# Shaping a minibinder for a head-tail adaptor protein

A histidine on a short helix near the start of the head-tail adaptor protein is the landmark of this site, with side chains from the binder gathered around it. The adaptor is the target, and the binder is a 74-residue miniprotein. All structures and binding effects here come from computation, not measurement, and may be mistaken.

Target sequence: MARLKEKHLPHRVDIVRLLGEGGEGELWSDPDTERPAYVEQKSRLVVDRRSTSSTSGQEITSTMFVVLLPTDDVQPRSRVTVFKGTPRERTAEVIDSAWFDYNARTPNHVELYLA

Starting binder: SPEEEAEREAVIAEVEALLLELGDDSISDETLNRKFREIMRRLEENGFDTADFPPGKKYSRSDMFEMNLRYLPQ

Modelled complex:
Amino acid sequence: MARLKEKHLPHRVDIVRLLGEGGEGELWSDPDTERPAYVEQKSRLVVDRRSTSSTSGQEITSTMFVVLLPTDDVQPRSRVTVFKGTPRERTAEVIDSAWFDYNARTPNHVELYLA
Amino acid sequence: SPEEEAEREAVIAEVEALLLELGDDSISDETLNRKFREIMRRLEENGFDTADFPPGKKYSRSDMFEMNLRYLPQ
């Protein structure tokens, strides 16, 4: 079976993961830096999967597409910094996250859509 | 044959190289599409199934990225 590896991914991102939500607020991971990624600016309508968003369950525009290794677990509301150290550096919230175990011909991977 | 296997390995190396180039904003979409079409042609010549990727179509960077994943080595 084909496997997506770090060497196939041309970009690096930093990720701060939402770990949980409760009555005392939110729990956030420490930054996970320099994660291998493919990052592309593109606009696409996606369903907002953030549980606490005022637009939860509605289609909203995503402006950034990110592919990660299948071992990266990133839920909605997590924060991703793209193009770090450049003039285009941006931190954005994850609105939708999907894991693809599509079939034997396409390697597993994670897709994120950022606000 | 060893020669046929070497060519298959060479075209797979080009698949892997294109994945990195797709992340390079200095390379035009026209250039990337030309490289993608050549890679698909070589894949077809080497027995890979490329029917889903017709040569007359223009592909976005994300399309080319997702399509090339299919041909990564084990």

The landmark is target His8, approached by the binder's first helix and tail. The binder's third helix lies across neighboring strands and a loop of the target. Each candidate makes replacements in the reference, the best design so far, and is compared with it.

## 1. What do Asp25→Tyr, Arg61→Tyr and Ser62→Tyr do together?

The candidate ranks far worse, with no reliable binding pose. In the reference, loop residue Asp25 has no steady contact, and Arg61 on the third helix only grazes target Tyr38 and Glu40. Its neighbor Ser62 hydrogen-bonds to target Glu40 and Lys42 and rests against target Phe65. A tyrosine may be too bulky there, but no replacement can be blamed individually.

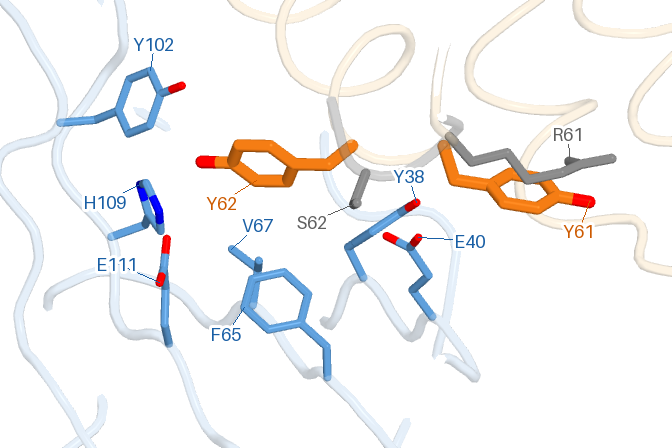
Ser62→Tyr and Arg61→Tyr near target Tyr38, Glu40 and Phe65, with old side chains gray, new ones orange and target residues blue. These views use one predicted model apiece and draw its polar contacts as dashes; the discussion ignores those that don't recur across predictions.

## 2. How does the binder fare with Glu16→Thr, Gly23→Trp and Phe65→Leu?

It scores far below the reference, and its placement becomes uncertain. On the first helix, Glu16 forms a salt bridge with target Lys7 and a hydrogen bond with His8, while Gly23 makes a backbone hydrogen bond to target His11. Binder Phe65, on the third helix, sits against target Leu9, Tyr38 and Val67. Losing the charge, crowding the glycine's position or shrinking the hydrophobic side chain could each be responsible.

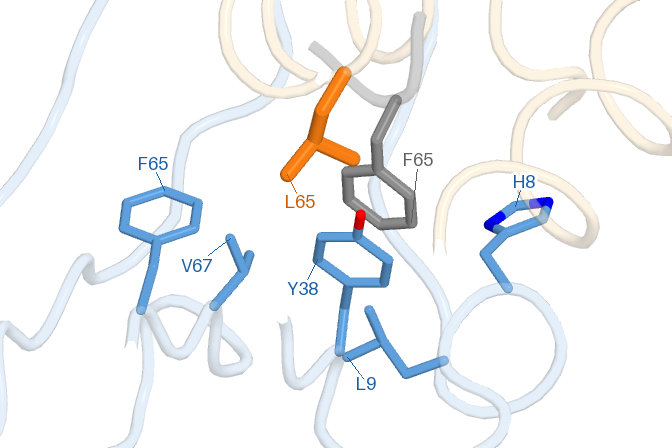
Binder Phe65→Leu beside target Leu9, Tyr38 and Val67.

## 3. What happens with Pro73→Ile alone?

The predicted loss is large, and no dependable pose emerges. Pro73, in the binder's tail, only brushes target Ala2 and Arg3, so its contacts hardly explain this. Proline restricts the backbone, and may hold the tail in a shape that suits the target.

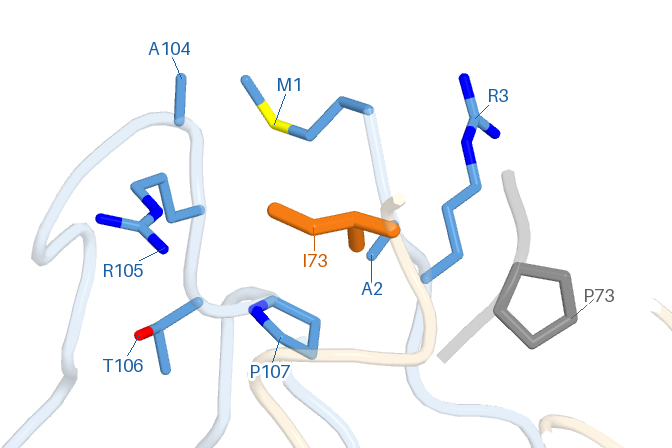
Pro73→Ile, laid onto the earlier design's pose, near target Ala2 and Arg3.

## 4. Where do Gly23→Ala, Ser62→Tyr and Glu66→Gln leave the design?

It ranks much lower, without a trustworthy pose. Glu66, on the third helix, hydrogen-bonds to target His109 but lies near the like charge of Glu111, a repulsion that glutamine should remove. The other replacements enlarge small residues lying against target His11 and Glu40. Tyr62 is shared with candidate 1, which makes it a suspect without proving the case.

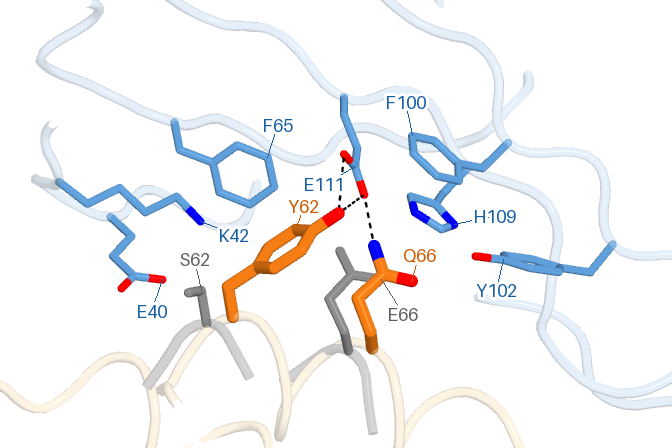
Ser62→Tyr and Glu66→Gln with target Glu40, Lys42, His109 and Glu111.

## 5. What is the effect of Leu72→Gln?

This replacement is expected to hurt badly, and the binder has no convincing placement. In the reference's tail, Leu72 nestles against target Leu4 and His8. Glutamine is similar in size but polar, so the position probably needs a greasy surface.

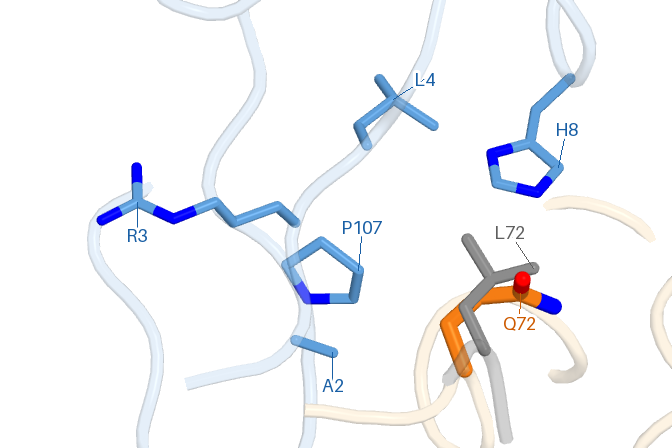
Leu72→Gln beside target Leu4 and His8.

## 6. How does Arg61→Tyr behave on its own?

It scores far below the reference, again with no credible pose. The slight contact of Arg61 with target Tyr38 and Glu40 offers little explanation, though its positive charge may complement Glu40. This replacement could by itself account for candidate 1. The starting design remains the reference.

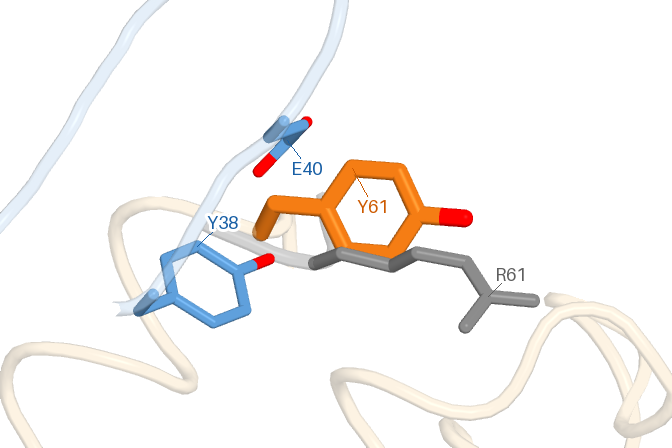
Arg61→Tyr, laid onto the earlier design's pose, near target Tyr38 and Glu40.

## 7. What does Leu69→Met change?

The candidate ranks better and becomes the reference. Leu69, on the third helix, contacts only target Pro107, whereas methionine also reaches target Leu4 and His109. Binder Pro73 gains a hydrogen bond to target Arg3, backbone to backbone. The flexible, unbranched side chain may fit this hollow in a way that lets the tail settle.

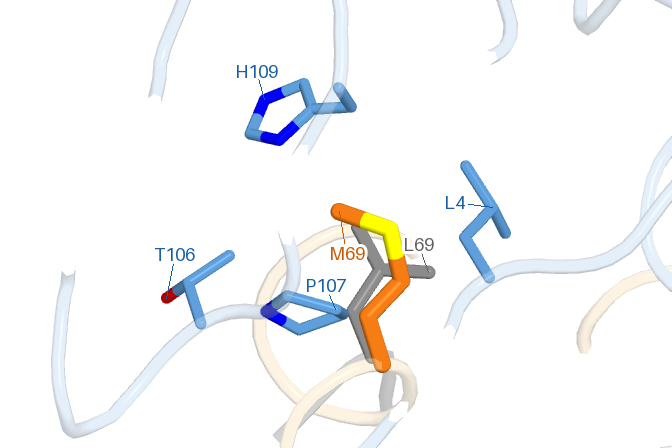
Leu69→Met among target Leu4, Thr106, Pro107 and His109.

## 8. What comes of Leu19→Met, Asp52→Glu and Arg70→Gln?

The design ranks about level with the reference, and the set is not kept. On the first helix, Met19 leans on target His8 as leucine does. In a binder loop, Glu52 preserves the salt bridge that Asp52 makes with target Arg105. On the third helix, Gln70 trades a repulsion with Arg105 for a hydrogen bond and also touches target Thr106. That looks favorable, yet the combination shows no net benefit.

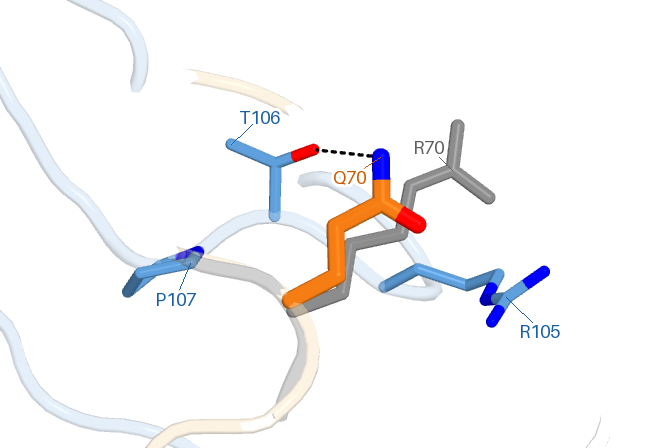
Arg70→Gln beside target Arg105, Thr106 and Pro107.

## 9. How does Gln74→Asn compare?

There is no clear predicted gain or loss, so Gln74 stays. Either amide at the binder's tip rests on target Met1. The reference's backbone hydrogen bond from this position to target Lys5 disappears, apparently at little cost.

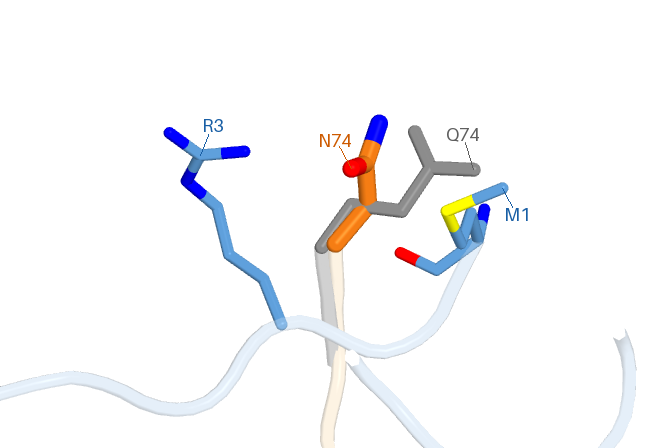
Gln74→Asn near target Met1 and Arg3.

## 10. What does Asp52→Glu do by itself?

It scores about the same and is not adopted. The longer acid still pairs with target Arg105, and binder Arg70 picks up a hydrogen bond to target Thr106. Arginine's long, mobile side chain can probably accommodate either acid.

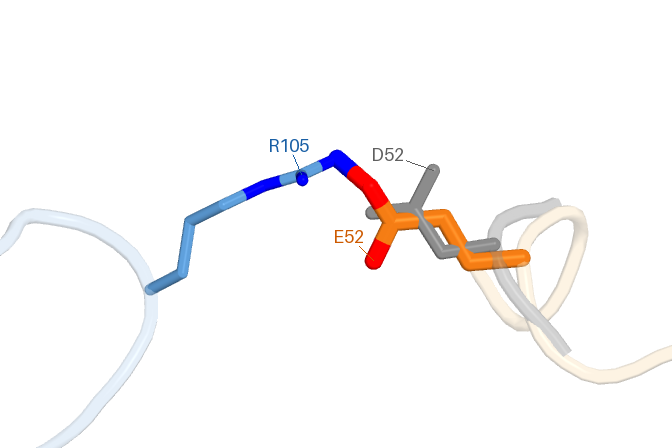
Asp52→Glu beside target Arg105.

## 11. How do Leu19→Met, Asp25→Pro and Glu66→Leu work out?

The candidate ranks higher, and all three replacements pass into the new reference. Met19 keeps the contact with target His8, and Pro25 skims target Arg88 where aspartate has no steady partner. Leu66 removes the negative charge near target Glu111 and lightly touches it, along with target Phe65, Val67 and His109. Binder Ser62 gains a further hydrogen bond to target Glu40.

Relief of repulsion is a plausible cause, as is a stiffer loop from proline. None of the replacements is tested alone, so the credit belongs to the set.

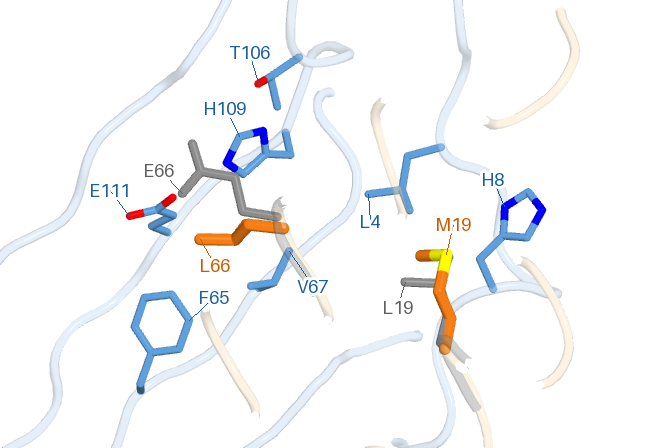
Glu66→Leu and Leu19→Met with target His8, Phe65, Val67, His109 and Glu111.

## 12. What follows from Met69→Leu?

The result is a predicted loss, so methionine stays. Here leucine reaches target Leu4, Pro107 and His109, as methionine does, and Thr106 too, so reach alone cannot explain the difference. However, the backbone bond between binder Pro73 and target Arg3 is lost. Together with candidate 7, this suggests that methionine's shape helps seat the tail.

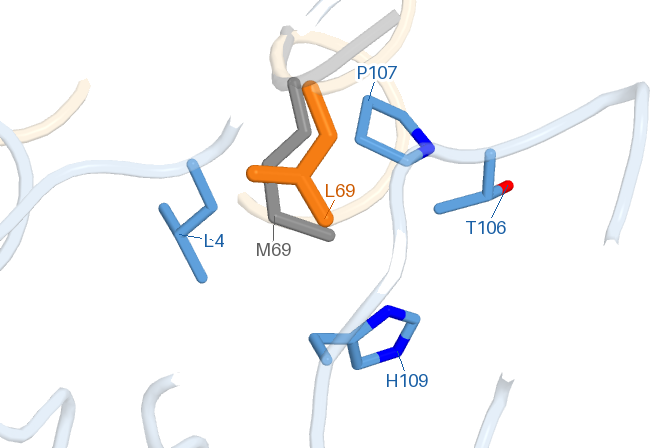
Met69→Leu among target Leu4, Thr106, Pro107 and His109.

## 13. What about Asp52→Glu, Lys58→Arg and Gln74→Asn?

The ranking hardly moves, and the reference stands. Glu52 now only grazes target Arg105, in place of the salt bridge. Loop position 58 has no steady partner with either basic residue. Asn74 stays on target Met1 and adds a backbone hydrogen bond to Lys5. These peripheral shifts may be minor or may cancel.

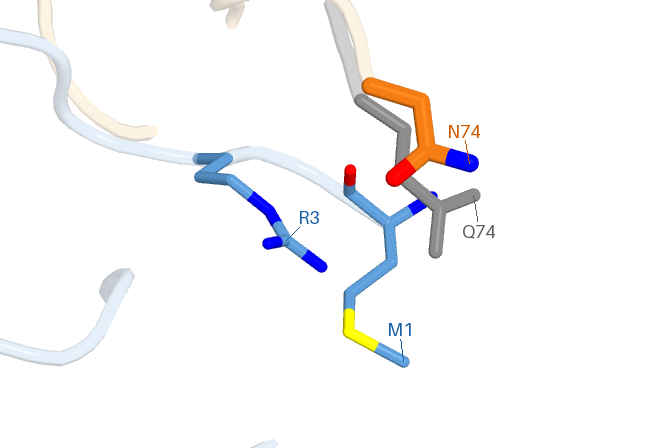
Gln74→Asn with target Met1 and Arg3.

## 14. How does Ala51→Ser rank?

It ties roughly with the reference and is left behind. Neither residue at this loop position makes steady contact with the target, so the added hydroxyl has no evident role in binding.

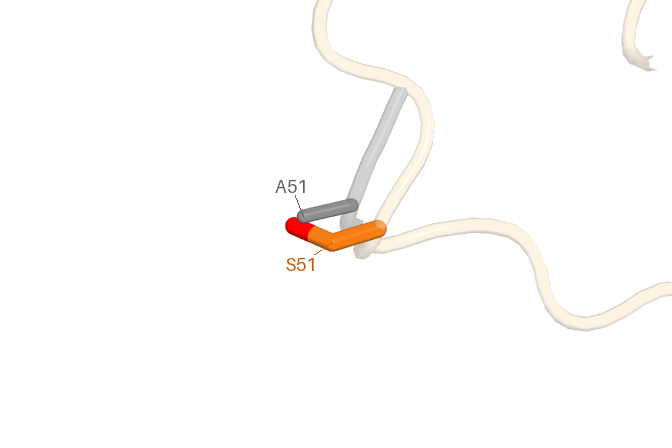
Ala51→Ser, with no target residue close enough to draw.

## 15. What results from Glu16→Asp, Asp52→Leu and Ser62→Ala?

The candidate ranks far worse. The shorter Asp16 still hydrogen-bonds to target His8, but loses its packing there and the salt bridge to Lys7. Leu52 gives up the pairing with target Arg105. Ala62 keeps the backbone bond to target Glu40 and packs against Lys42 and Phe65, but has no hydroxyl to bond with Glu40 or Lys42.

The bond from binder Pro73 to target Arg3 also goes. A new salt bridge from binder Asp63 to target Lys42, and contact between binder Arg70 and target Thr106, do not compensate. Candidate 13 tolerates losing the Arg105 bridge, which points tentatively toward positions 16 and 62.

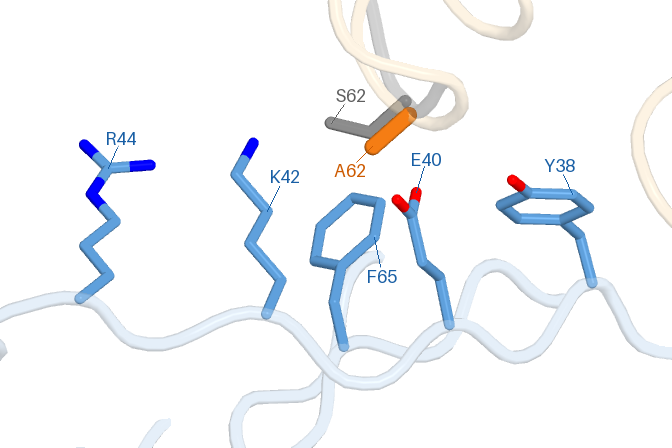
Ser62→Ala near target Glu40, Lys42 and Phe65.

## 16. What does Gln74→Asn do alone in this reference?

It again scores about even and is not kept. Contact with target Met1 persists. Binder Ser62 loses its side-chain hydrogen bond to target Glu40, which suggests that this particular bond adds little.

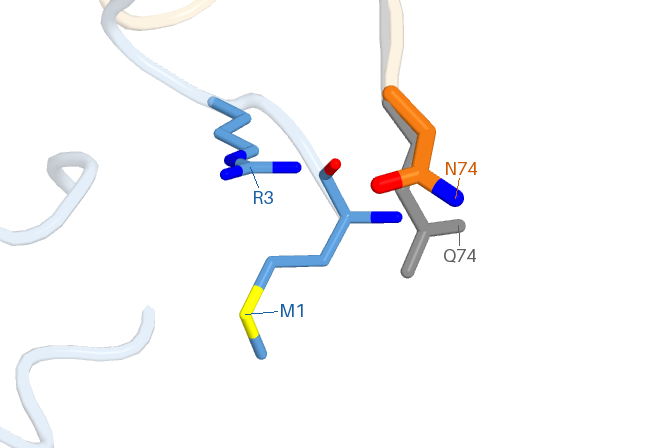
Gln74→Asn beside target Met1 and Arg3.

## 17. What is the outcome of Glu14→Gln?

The design ranks much the same, and Glu14 stays. This position on the first helix has no steady target contact before or after, which probably explains why its charge matters so little.

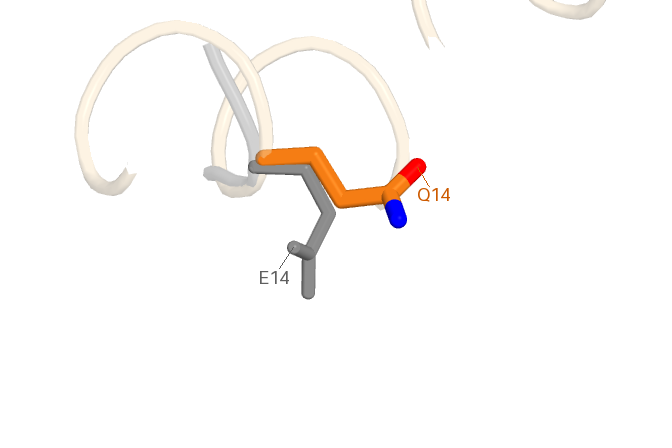
Glu14→Gln, with no target residue near enough to show.

## 18. How does Asp52→Glu fare alone in this reference?

It is expected neither to help nor to hurt, and is not carried forward. Both acids form the salt bridge with target Arg105, as in candidate 10.

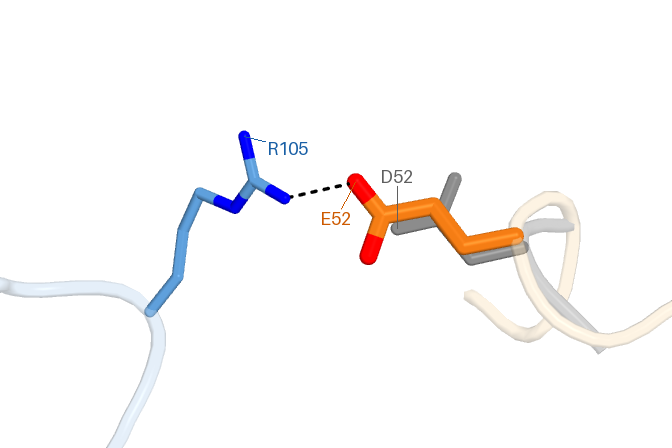
Asp52→Glu with target Arg105.

## What does this target want from a binder?

Candidate 11 is the best design overall, carrying Leu19→Met, Asp25→Pro, Glu66→Leu and Leu69→Met. It ranks far better than the start, and its predicted interface is confident.

Final binder: SPEEEAEREAVIAEVEALMLELGDPSISDETLNRKFREIMRRLEENGFDTADFPPGKKYSRSDMFLMNMRYLPQ

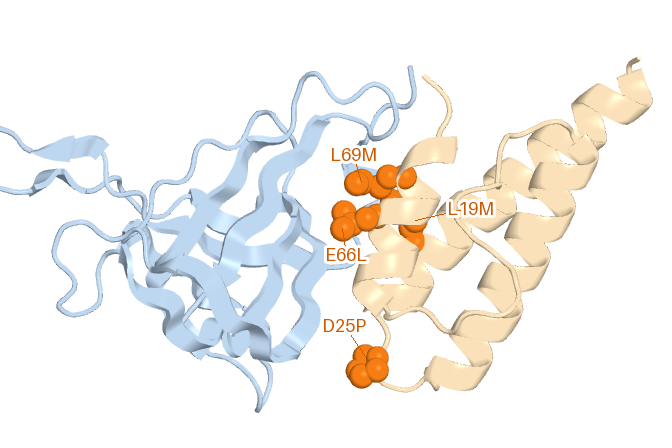
The whole final complex, with the target pale blue, the binder pale orange and side chains that differ from the start as orange spheres.

The predictions favor hydrophobic side chains around target His8, supplied by binder Met19, Leu20 and Leu72, with the long acid Glu16 reaching target Lys7. Binder Phe65 covers target Leu9, Tyr38 and Val67. The best-supported gain is methionine at binder position 69, among target Leu4, Pro107 and His109.

They also favor keeping binder Gly23 against target His11, the small, polar Ser62 by target Glu40 and Lys42, and an uncharged leucine at 66 near target Glu111. The evidence for these, as for Glu16 and binder Phe65, comes from grouped replacements. Either acid serves at binder position 52, opposite target Arg105, and the conservative replacements tried at 14, 51, 58 and 74 change little.

The clearest things to avoid in the binder are polar glutamine at 72, tyrosine at 61 and isoleucine in place of Pro73. Each brings a large predicted loss on its own, although Arg61 and Pro73 make only faint contact in the starting design.